A surface that mixes leucines with arginines poses a double chemical problem: a binder has to cover the nonpolar side chains while finding partners for any charges it takes out of water. The largely helical site considered here, on a STAS/SEC14 domain-containing protein, was such a surface.

Target sequence: MLTLIALDHPSVVAMSIEGKIEREDIEKISQAIEEKLQHSPHLQAYVEVKQLGWITPDALLEDLKIGFNHFKDFDKKAVVCDAKWINSLLPLARRLFPSLEVVCFGWSEQEQARQWILKE

Starting antibody Fv: VH: QVQLQQWGAGLLKPSETLSLTCAVYGGSLENDYWSWIRQPPGKGLEWIGEIDHSGSTNYNPSLKSRVTISVDTSKNQFSLKLSSVTAADTAVYYCARMGPSDGYYVIDNWGQGTLVTVSS VL: DVVMTQSPLSLPVTPGEPASISCRSSQSEGDPFASNLVDWYLQKPGQSPQLLIYLVSLRLSGVPDRFSGSGSGTDFTLKISRVEAEDVGVYYCMQEYNFRLTFGQGTKVEIK

A model of the two together, with the target as the first chain:
């Protein structure tokens, strides 16, 4: 399940992921992105990964085509997750979002992640 | 369309340094990842390492102590050095590109391969 | 370190019949991100390897639809619905972890 986080910044889309990502979750992200793009040509992403249930590769492809049509509009992405996932999360992010700068933070660094994504 | 052309000395003596170069045509080194992969005669593929345009590297841990991968952005080339070779380093060496295909980063461009033989 | 174990290592086939190649990762418990970082390659005789399937099940543009990939966790499969003579060669699975690539041993597919 994906929950949008209210992070009061005109160019930042913030979210928390816990459990399985469903198609309805991707639609929420797409709508939030489209709304922010009306006011800023470049966006930043802040993502907290509390726990992630994996989707099948077939569903991943379709959801990525629908939900992440805007990935080229993002400059930076801060990801807050359990440190044990960094070694697989970063390579996967490289494959999916090749032009997107991604920085991973542990849970003890959550405030640093917020400061980094809000910095110009 | 990106094309990879590779060259280097094909016959070495034990303890010498293997040196290969890969030139990139039809694209630049920026935004992509550049790999070396080898294949001993009659055996499987072994990834050696990768480099990006900034010089940041990832190496196969089993080879790391002997491997240097370098980039020369002015020549649009990248290179492999493998020190202290033995007969076990006899292989066909491939350069390869991880870059965008179908909107995702994948390795789908390979050089023609260079057989390097280390005499016993 | 990841180890990718392919089965079978040799696969004689009759043209027109299906073929299936299995690959198992030593990555324990099926890392939810690394489970998507599996690609399949074909190396035809005398050629450089060529990508067929990436991210477990995505077919590269230009690859015939008789090729399909599936899997989850630590177990992955490449299927050829109807083998053609041009499909002979060595098939490799590969998993990426920590920006390192690990290939399986290869499966030699040949016409019997």
């Amino acid at each position: 399940m994906l929950t949008l986080i209210a992070l009061d910044h005109p160019s930042v889309v913030a979210m928390s992921i816990e459990g399985k990502i469903e198609r309805e979750d991707i639609e929420k992200i797409s709508q939030a992105i489209e709304e922010k793009l009306q006011h800023s040509p470049h966006l930043q992403a802040y993502v907290e990964v509390k726990q992630l249930g994996w989707i099948t590769p077939d569903a991943l492809l379709e959801d990525l085509k629908i939900g992440f049509n805007h990935f080229k509009d993002f400059d930076k992405k801060a990801v807050v997750c359990d440190a044990k996932w960094i070694n697989s999360l970063l390579p996967l992010a490289r494959r999916l979002f090749p032009s997107l700068e991604v920085v991973c933070f542990g849970w003890s660094e959550q405030e640093q992640a917020r400061q980094w994504i809000l910095k110009e | 369309q990106v094309q990879l052309q590779q060259w280097g000395a094909g016959l070495l003596k034990p303890s010498e340094t293997l040196s290969l170069t890969c030139a990139v045509y039809g694209g630049s080194l920026e935004n992509d990842y550049w790999s070396w992969i080898r294949q001993p005669p009659g055996k499987g593929l072994e990834w050696i390492g990768e480099i990006d345009h900034s010089g940041s590297t990832n190496y196969n841990p089993s080879l790391k102590s002997r491997v240097t991968i370098s980039v020369d952005t002015s020549k649009n080339q990248f290179s492999l050095k493998l020190s202290s070779v033995t007969a076990a380093d006899t292989a066909v060496y491939y350069c390869a590109r991880m870059g965008p295909s179908d909107g995702y980063y994948v390795i789908d461009n390979w050089g023609q391969g260079t057989l390097v033989t280390v005499s016993s | 370190d990841v180890v990718m174990t392919q089965s079978p290592l040799s696969l004689p086939v009759t043209p027109g019949e299906p073929a299936s190649i299995s690959c198992r990762s030593s990555q324990s418990e099926g890392d939810p991100f690394a489970s998507n970082l599996v690609d399949w390659y074909l190396q035809k005789p005398g050629q450089s390897p060529q990508l067929l399937i990436y991210l477990v099940s995505l077919r590269l543009s230009g690859v015939p639809d008789r090729f399909s990939g599936s899997g989850s966790g630590t177990d992955f499969t490449l299927k050829i619905s109807r083998v053609e003579a041009e499909d002979v060669g060595v098939y490799y699975c590969m998993q990426e972890y920590n920006f390192r690539l690990t290939f399986g041993q290869g499966t030699k597919v040949e016409i019997k």

The prefixes H: and L: mark the antibody's heavy and light chains, and residues without a prefix belong to the target. Numbering runs sequentially along each chain. All structures and changes in binding came from computation, and none from experiment.

In the starting model, H:Glu50 formed a salt bridge with Arg94, L:Asp39 formed one with Arg95, and L:Glu96 paired with both arginines. Nearby, CDR-L1 covered a nonpolar patch that included Trp85, Leu89 and Leu92. Each mutant was made from and compared with the reference, the best design so far, which was initially this Fv.

The substitution H:Y104A, in CDR-H3, was predicted to leave stability about the same, and it was not kept. The tyrosine had rested against Leu61 and Leu96, whereas alanine only grazed Arg95. Elsewhere, H:Tyr105 gained a backbone hydrogen bond to Arg95 and L:Asn36 settled against Leu92, which may have offset the loss of the ring.

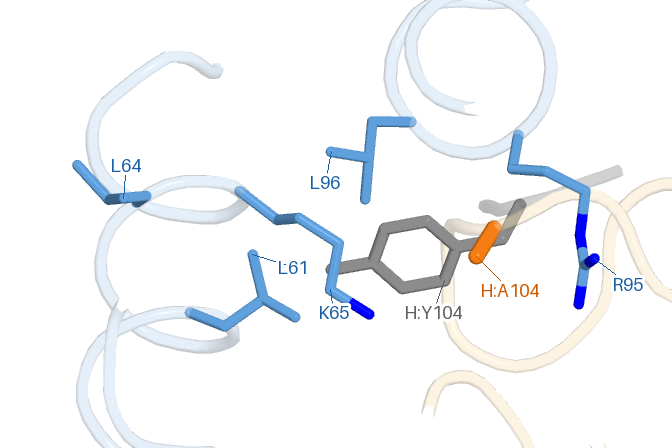
H:Y104A, with the old side chain in gray, the new one in orange, and target residues Leu61, Leu64, Lys65, Arg95 and Leu96 in blue. Dashes in these pictures mark polar contacts in a single prediction; the discussion ignores those that don't recur across predictions.

For H:Y33E, in CDR-H1, the predicted effect was neutral, so the reference stood. Glutamate lay against Arg94 as the tyrosine had, and added a salt bridge to it. Since that arginine already had acidic partners, another may have repaid little more than the cost of stripping water from the carboxylate.

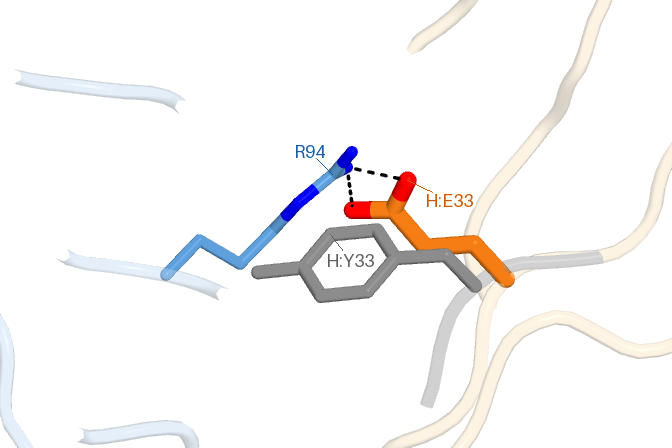
H:Y33E beside the target's Arg94.

L:F99I, in CDR-L3, was predicted to destabilize the complex. Both side chains touched Leu90, Pro91 and Arg94, so the contacts alone did not explain the loss. A flat ring may have fitted this surface more closely than the smaller, branched isoleucine.

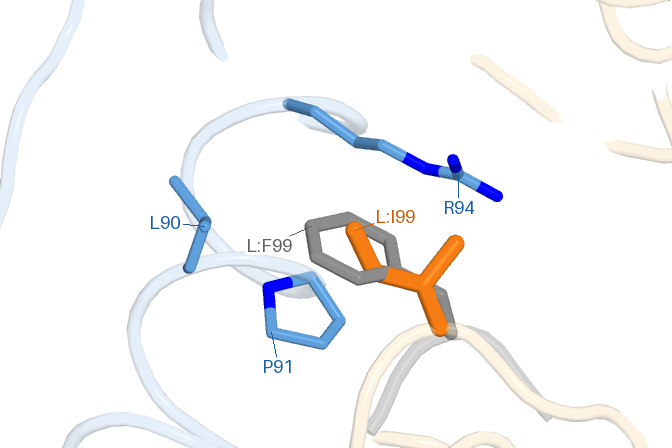
L:F99I with target residues Leu90, Pro91 and Arg94.

The CDR-L1 mutant L:P32N had a negative predicted effect. Proline had sat against Trp85, while asparagine instead met Trp54 and hydrogen-bonded to the backbone of Leu52 and Gly53. Those new bonds apparently did not make up for the lost nonpolar contact, or perhaps for the rigidity that proline lends a loop.

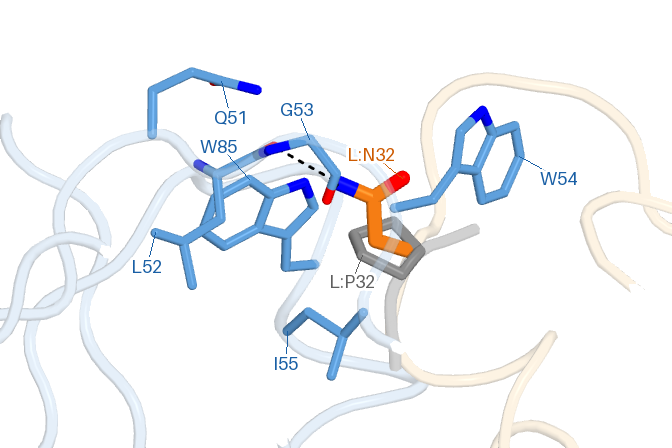
L:P32N near the target's Leu52, Gly53, Trp54 and Trp85.

With L:L55S, in CDR-L2, the complex was predicted to be strongly destabilized. The leucine had lain against Arg95, but the mutant could not be placed reliably on the target, leaving its contacts unknown. An arginine has a hydrocarbon stem as well as a charged tip, and a small polar serine may have been unable to cover it or to support the neighbouring loops.

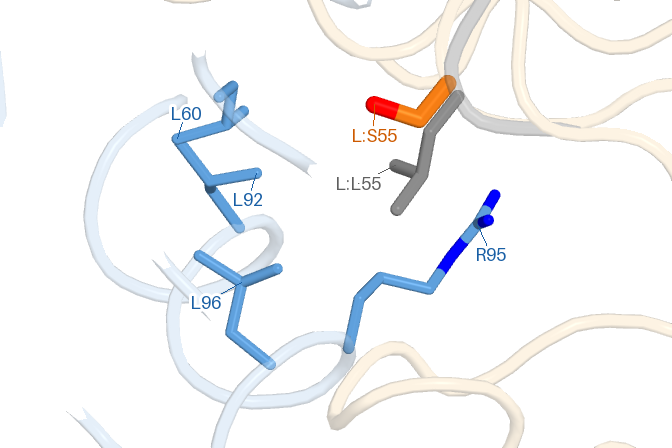
L:L55S overlaid on the reference pose, with the target's Leu60, Leu92, Arg95 and Leu96.

The predicted effect of L:Y97N, in CDR-L3, was negative. Tyrosine had covered Asn87 and Ser88, whereas asparagine made no lasting contact with the target. The shorter side chain probably lacked the reach, and a backbone hydrogen bond gained between H:Tyr105 and Arg95 did not appear to compensate.

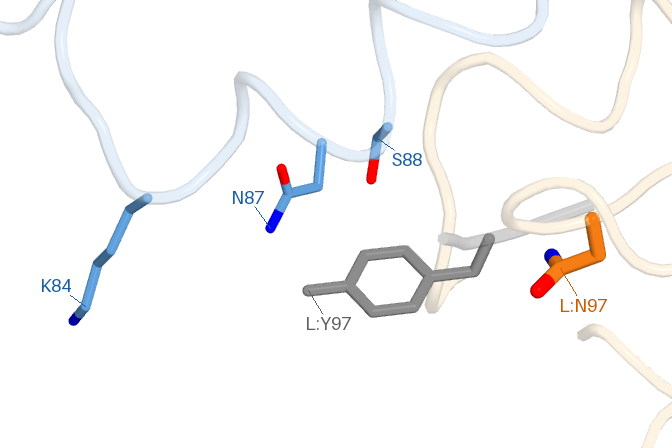
L:Y97N with target residues Lys84, Asn87 and Ser88.

L:N36L, in CDR-L1, was predicted to stabilize the complex, and this mutant became the reference. Asparagine had brushed Ile55, Pro57 and Leu92; leucine kept those light contacts and extended them to Leu60. All these neighbours were nonpolar, so a hydrocarbon plausibly suited them better than an amide in need of hydrogen bonds. Part of the benefit may have been indirect, since H:Tyr104 now leaned on Leu92 and Arg95, and H:Tyr105 gained a backbone hydrogen bond to Arg95.

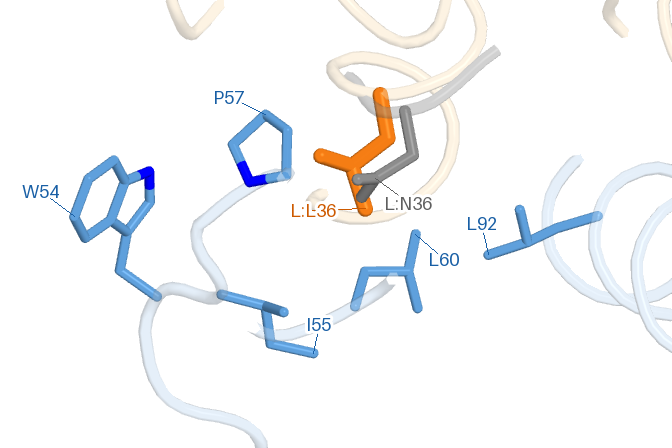
L:N36L among the target's Ile55, Pro57, Leu60 and Leu92.

H:M98E, in CDR-H3, had a strongly negative predicted effect. Methionine had been in contact with Arg95, and no trustworthy bound arrangement emerged for the glutamate mutant. An acid beside an arginine can look attractive, but Arg95 was already paired with L:Asp39 and L:Glu96. A further carboxylate may have crowded like charges together while removing nonpolar cover.

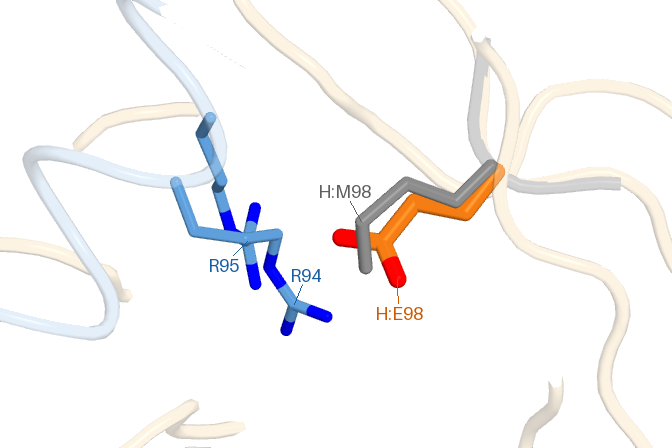
H:M98E superimposed on the reference pose, beside the target's Arg94 and Arg95.

The CDR-L3 substitution L:E96Y was predicted to destabilize the complex severely. The glutamate had touched Pro91 and formed salt bridges with Arg94 and Arg95. How the mutant would sit on the target remained uncertain, but a bulky, neutral tyrosine could not supply that charge pairing, which was the likeliest reason for the loss.

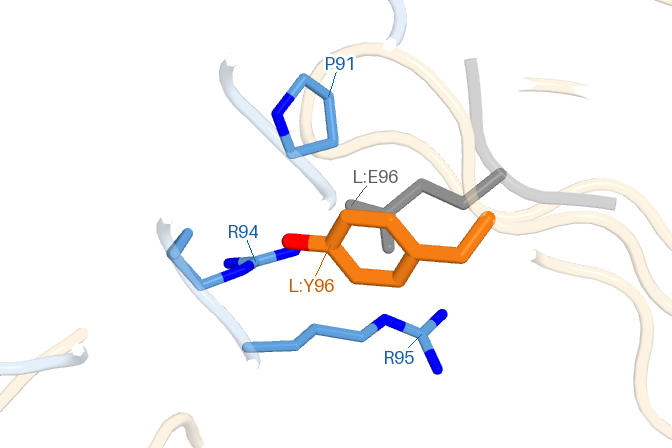
L:E96Y overlaid on the reference pose, with the target's Pro91, Arg94 and Arg95.

For L:F33Y, in CDR-L1, the predicted effect was negative. Either ring contacted Leu52, Trp85, Ser88, Leu89 and Leu92, so the added hydroxyl may have been costly to bury in this mostly nonpolar pocket. There were also shifts elsewhere: L:Leu36 closed on Leu92, but H:Tyr104 drew away from Leu92 and Arg95, and H:Tyr105 lost a backbone hydrogen bond to Arg95.

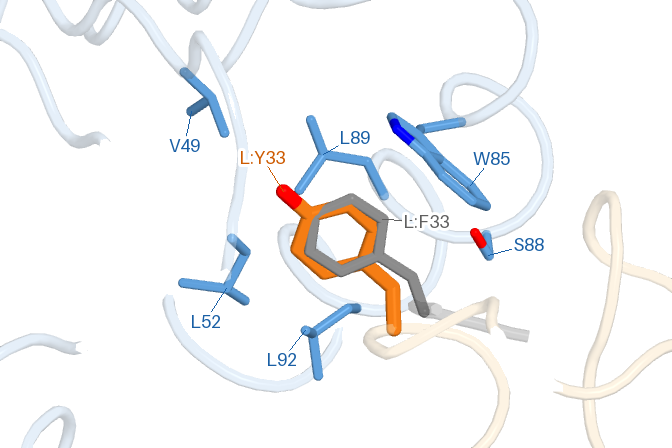
L:F33Y among the target's Leu52, Trp85, Ser88, Leu89 and Leu92.

Lengthening a CDR-L3 amide with L:N98Q was predicted to destabilize the complex. Glutamine still touched Asn87, but the backbone-to-backbone hydrogen bond with that residue disappeared. So did the contacts of H:Tyr104 with Leu92 and Arg95, and of L:Leu37 with Ser88. The extra methylene seemed to have displaced the loop, an example of how a side chain can affect a bond made by the main chain.

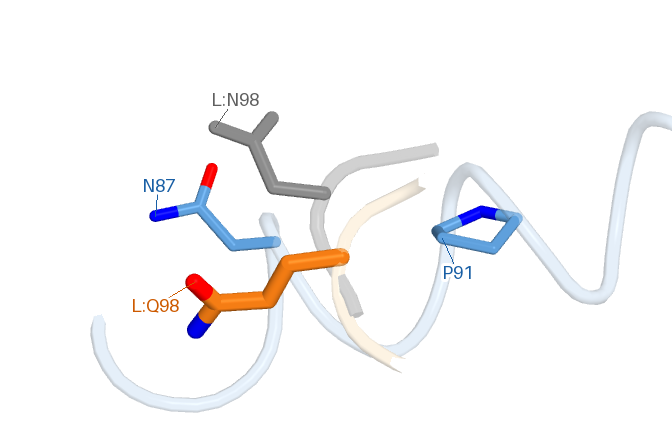
L:N98Q next to the target's Asn87 and Pro91.

L:V56L, in CDR-L2, had a positive predicted effect and joined L:N36L in the reference. Valine had touched Pro57 in the starting model, but had no consistent target contact in the design carrying L:N36L. Leucine reached Pro57, probably thanks to its greater length. The wider interface also adjusted: L:Pro32 and L:Phe33 met Leu60, H:Tyr104 exchanged Leu92 and Arg95 for Phe68, and H:Met98 left Arg95. The gain may therefore have reflected this resettling as well as the local contact.

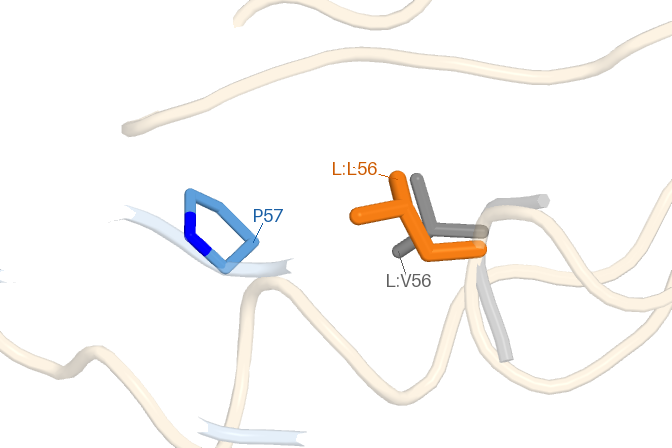
L:V56L beside the target's Pro57, with the earlier binder overlaid on the mutant's pose.

The mutant L:L58F, also in CDR-L2, was predicted to form a less stable complex. Phenylalanine preserved the leucine's contact with Leu61 and added one with Lys65, so lost contacts could not account for the result. The larger, stiffer ring may simply have fitted less well.

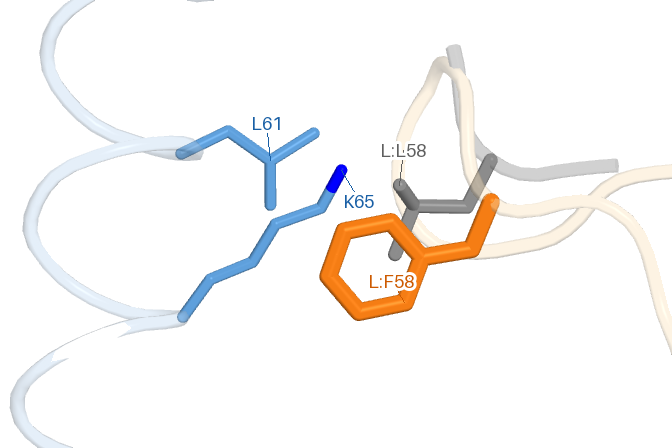
L:L58F with target residues Leu61 and Lys65.

L:Y97F made no appreciable difference to predicted stability and was not carried forward. Phenylalanine covered Asn87 and Ser88 just as tyrosine had. Taken with the unfavorable asparagine at this CDR-L3 position, the result suggested that the ring did the work and the hydroxyl was dispensable.

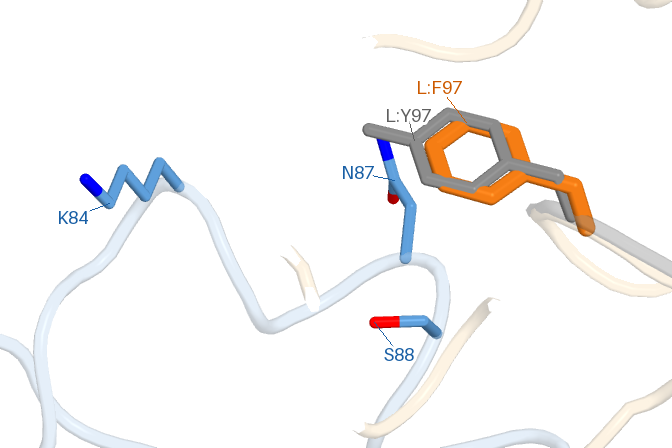
L:Y97F near the target's Lys84, Asn87 and Ser88.

L:L37W, in CDR-L1, was predicted to destabilize the complex greatly. Leucine had nestled among Ser88, Pro91, Leu92 and Arg95. Tryptophan stayed against Pro91, Leu92 and Arg95 and hydrogen-bonded to the Ser88 backbone, but L:Pro32 lost Leu52 and Leu60, and H:Tyr104 lost Phe68. The large indole probably wedged the surfaces apart, at a cost well beyond the value of its hydrogen bond.

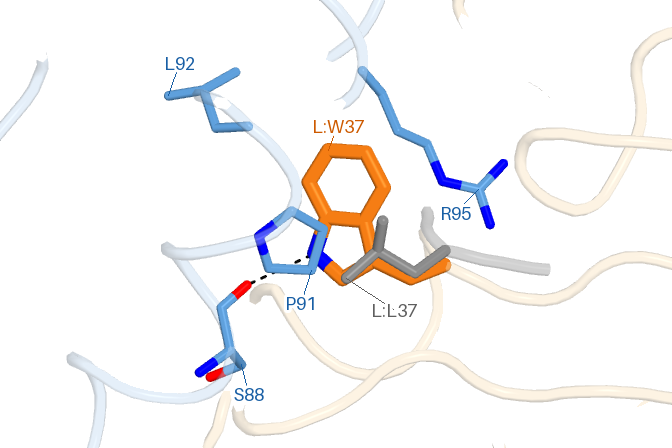
L:L37W among the target's Ser88, Pro91, Leu92 and Arg95.

The best design overall was L:N36L/L:V56L. It was predicted to form a far more stable complex than the starting Fv, and its interface was modelled with confidence.

Final sequence: VH: QVQLQQWGAGLLKPSETLSLTCAVYGGSLENDYWSWIRQPPGKGLEWIGEIDHSGSTNYNPSLKSRVTISVDTSKNQFSLKLSSVTAADTAVYYCARMGPSDGYYVIDNWGQGTLVTVSS VL: DVVMTQSPLSLPVTPGEPASISCRSSQSEGDPFASLLVDWYLQKPGQSPQLLIYLLSLRLSGVPDRFSGSGSGTDFTLKISRVEAEDVGVYYCMQEYNFRLTFGQGTKVEIK

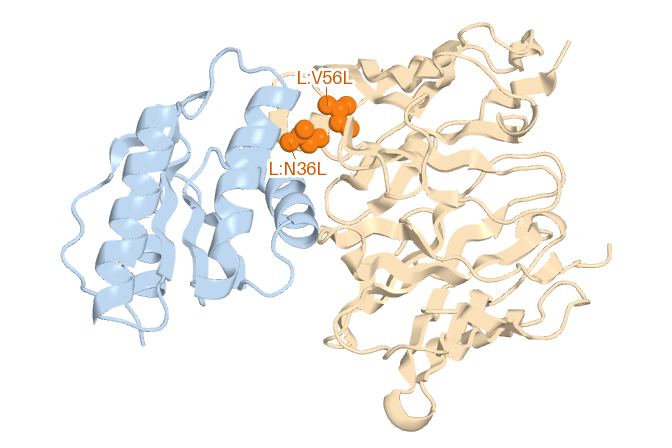
The whole final complex, with the target in pale blue, the binder in pale orange and the L:N36L/L:V56L side chains as orange spheres.

Around Arg94 and Arg95, the predictions favored charge pairing combined with nonpolar cover. L:Glu96 appeared central, alongside the untested H:Glu50 and L:Asp39, while an extra acid was neutral at H:33 and very harmful at H:98. Methionine at H:98 and leucine at L:55 were much preferred to their polar replacements, although neither had a clear target contact in the final model, so their role may have been partly structural.

Across the nonpolar face, the predictions favored leucines at L:36 and L:56, near Pro57, and a phenylalanine at L:33 against Trp85 and its neighbouring leucines. They also favored proline at L:32, aromatic rings at L:97 and L:99, and asparagine at L:98, where the backbone bonded to Asn87. The changes to avoid were added polarity in the hydrophobic pocket and bulky rings in place of the leucines at L:37 and L:58. On this target, modest nonpolar additions where the fit was loose did more for predicted binding than new hydrogen bonds or salt bridges from a substituted side chain.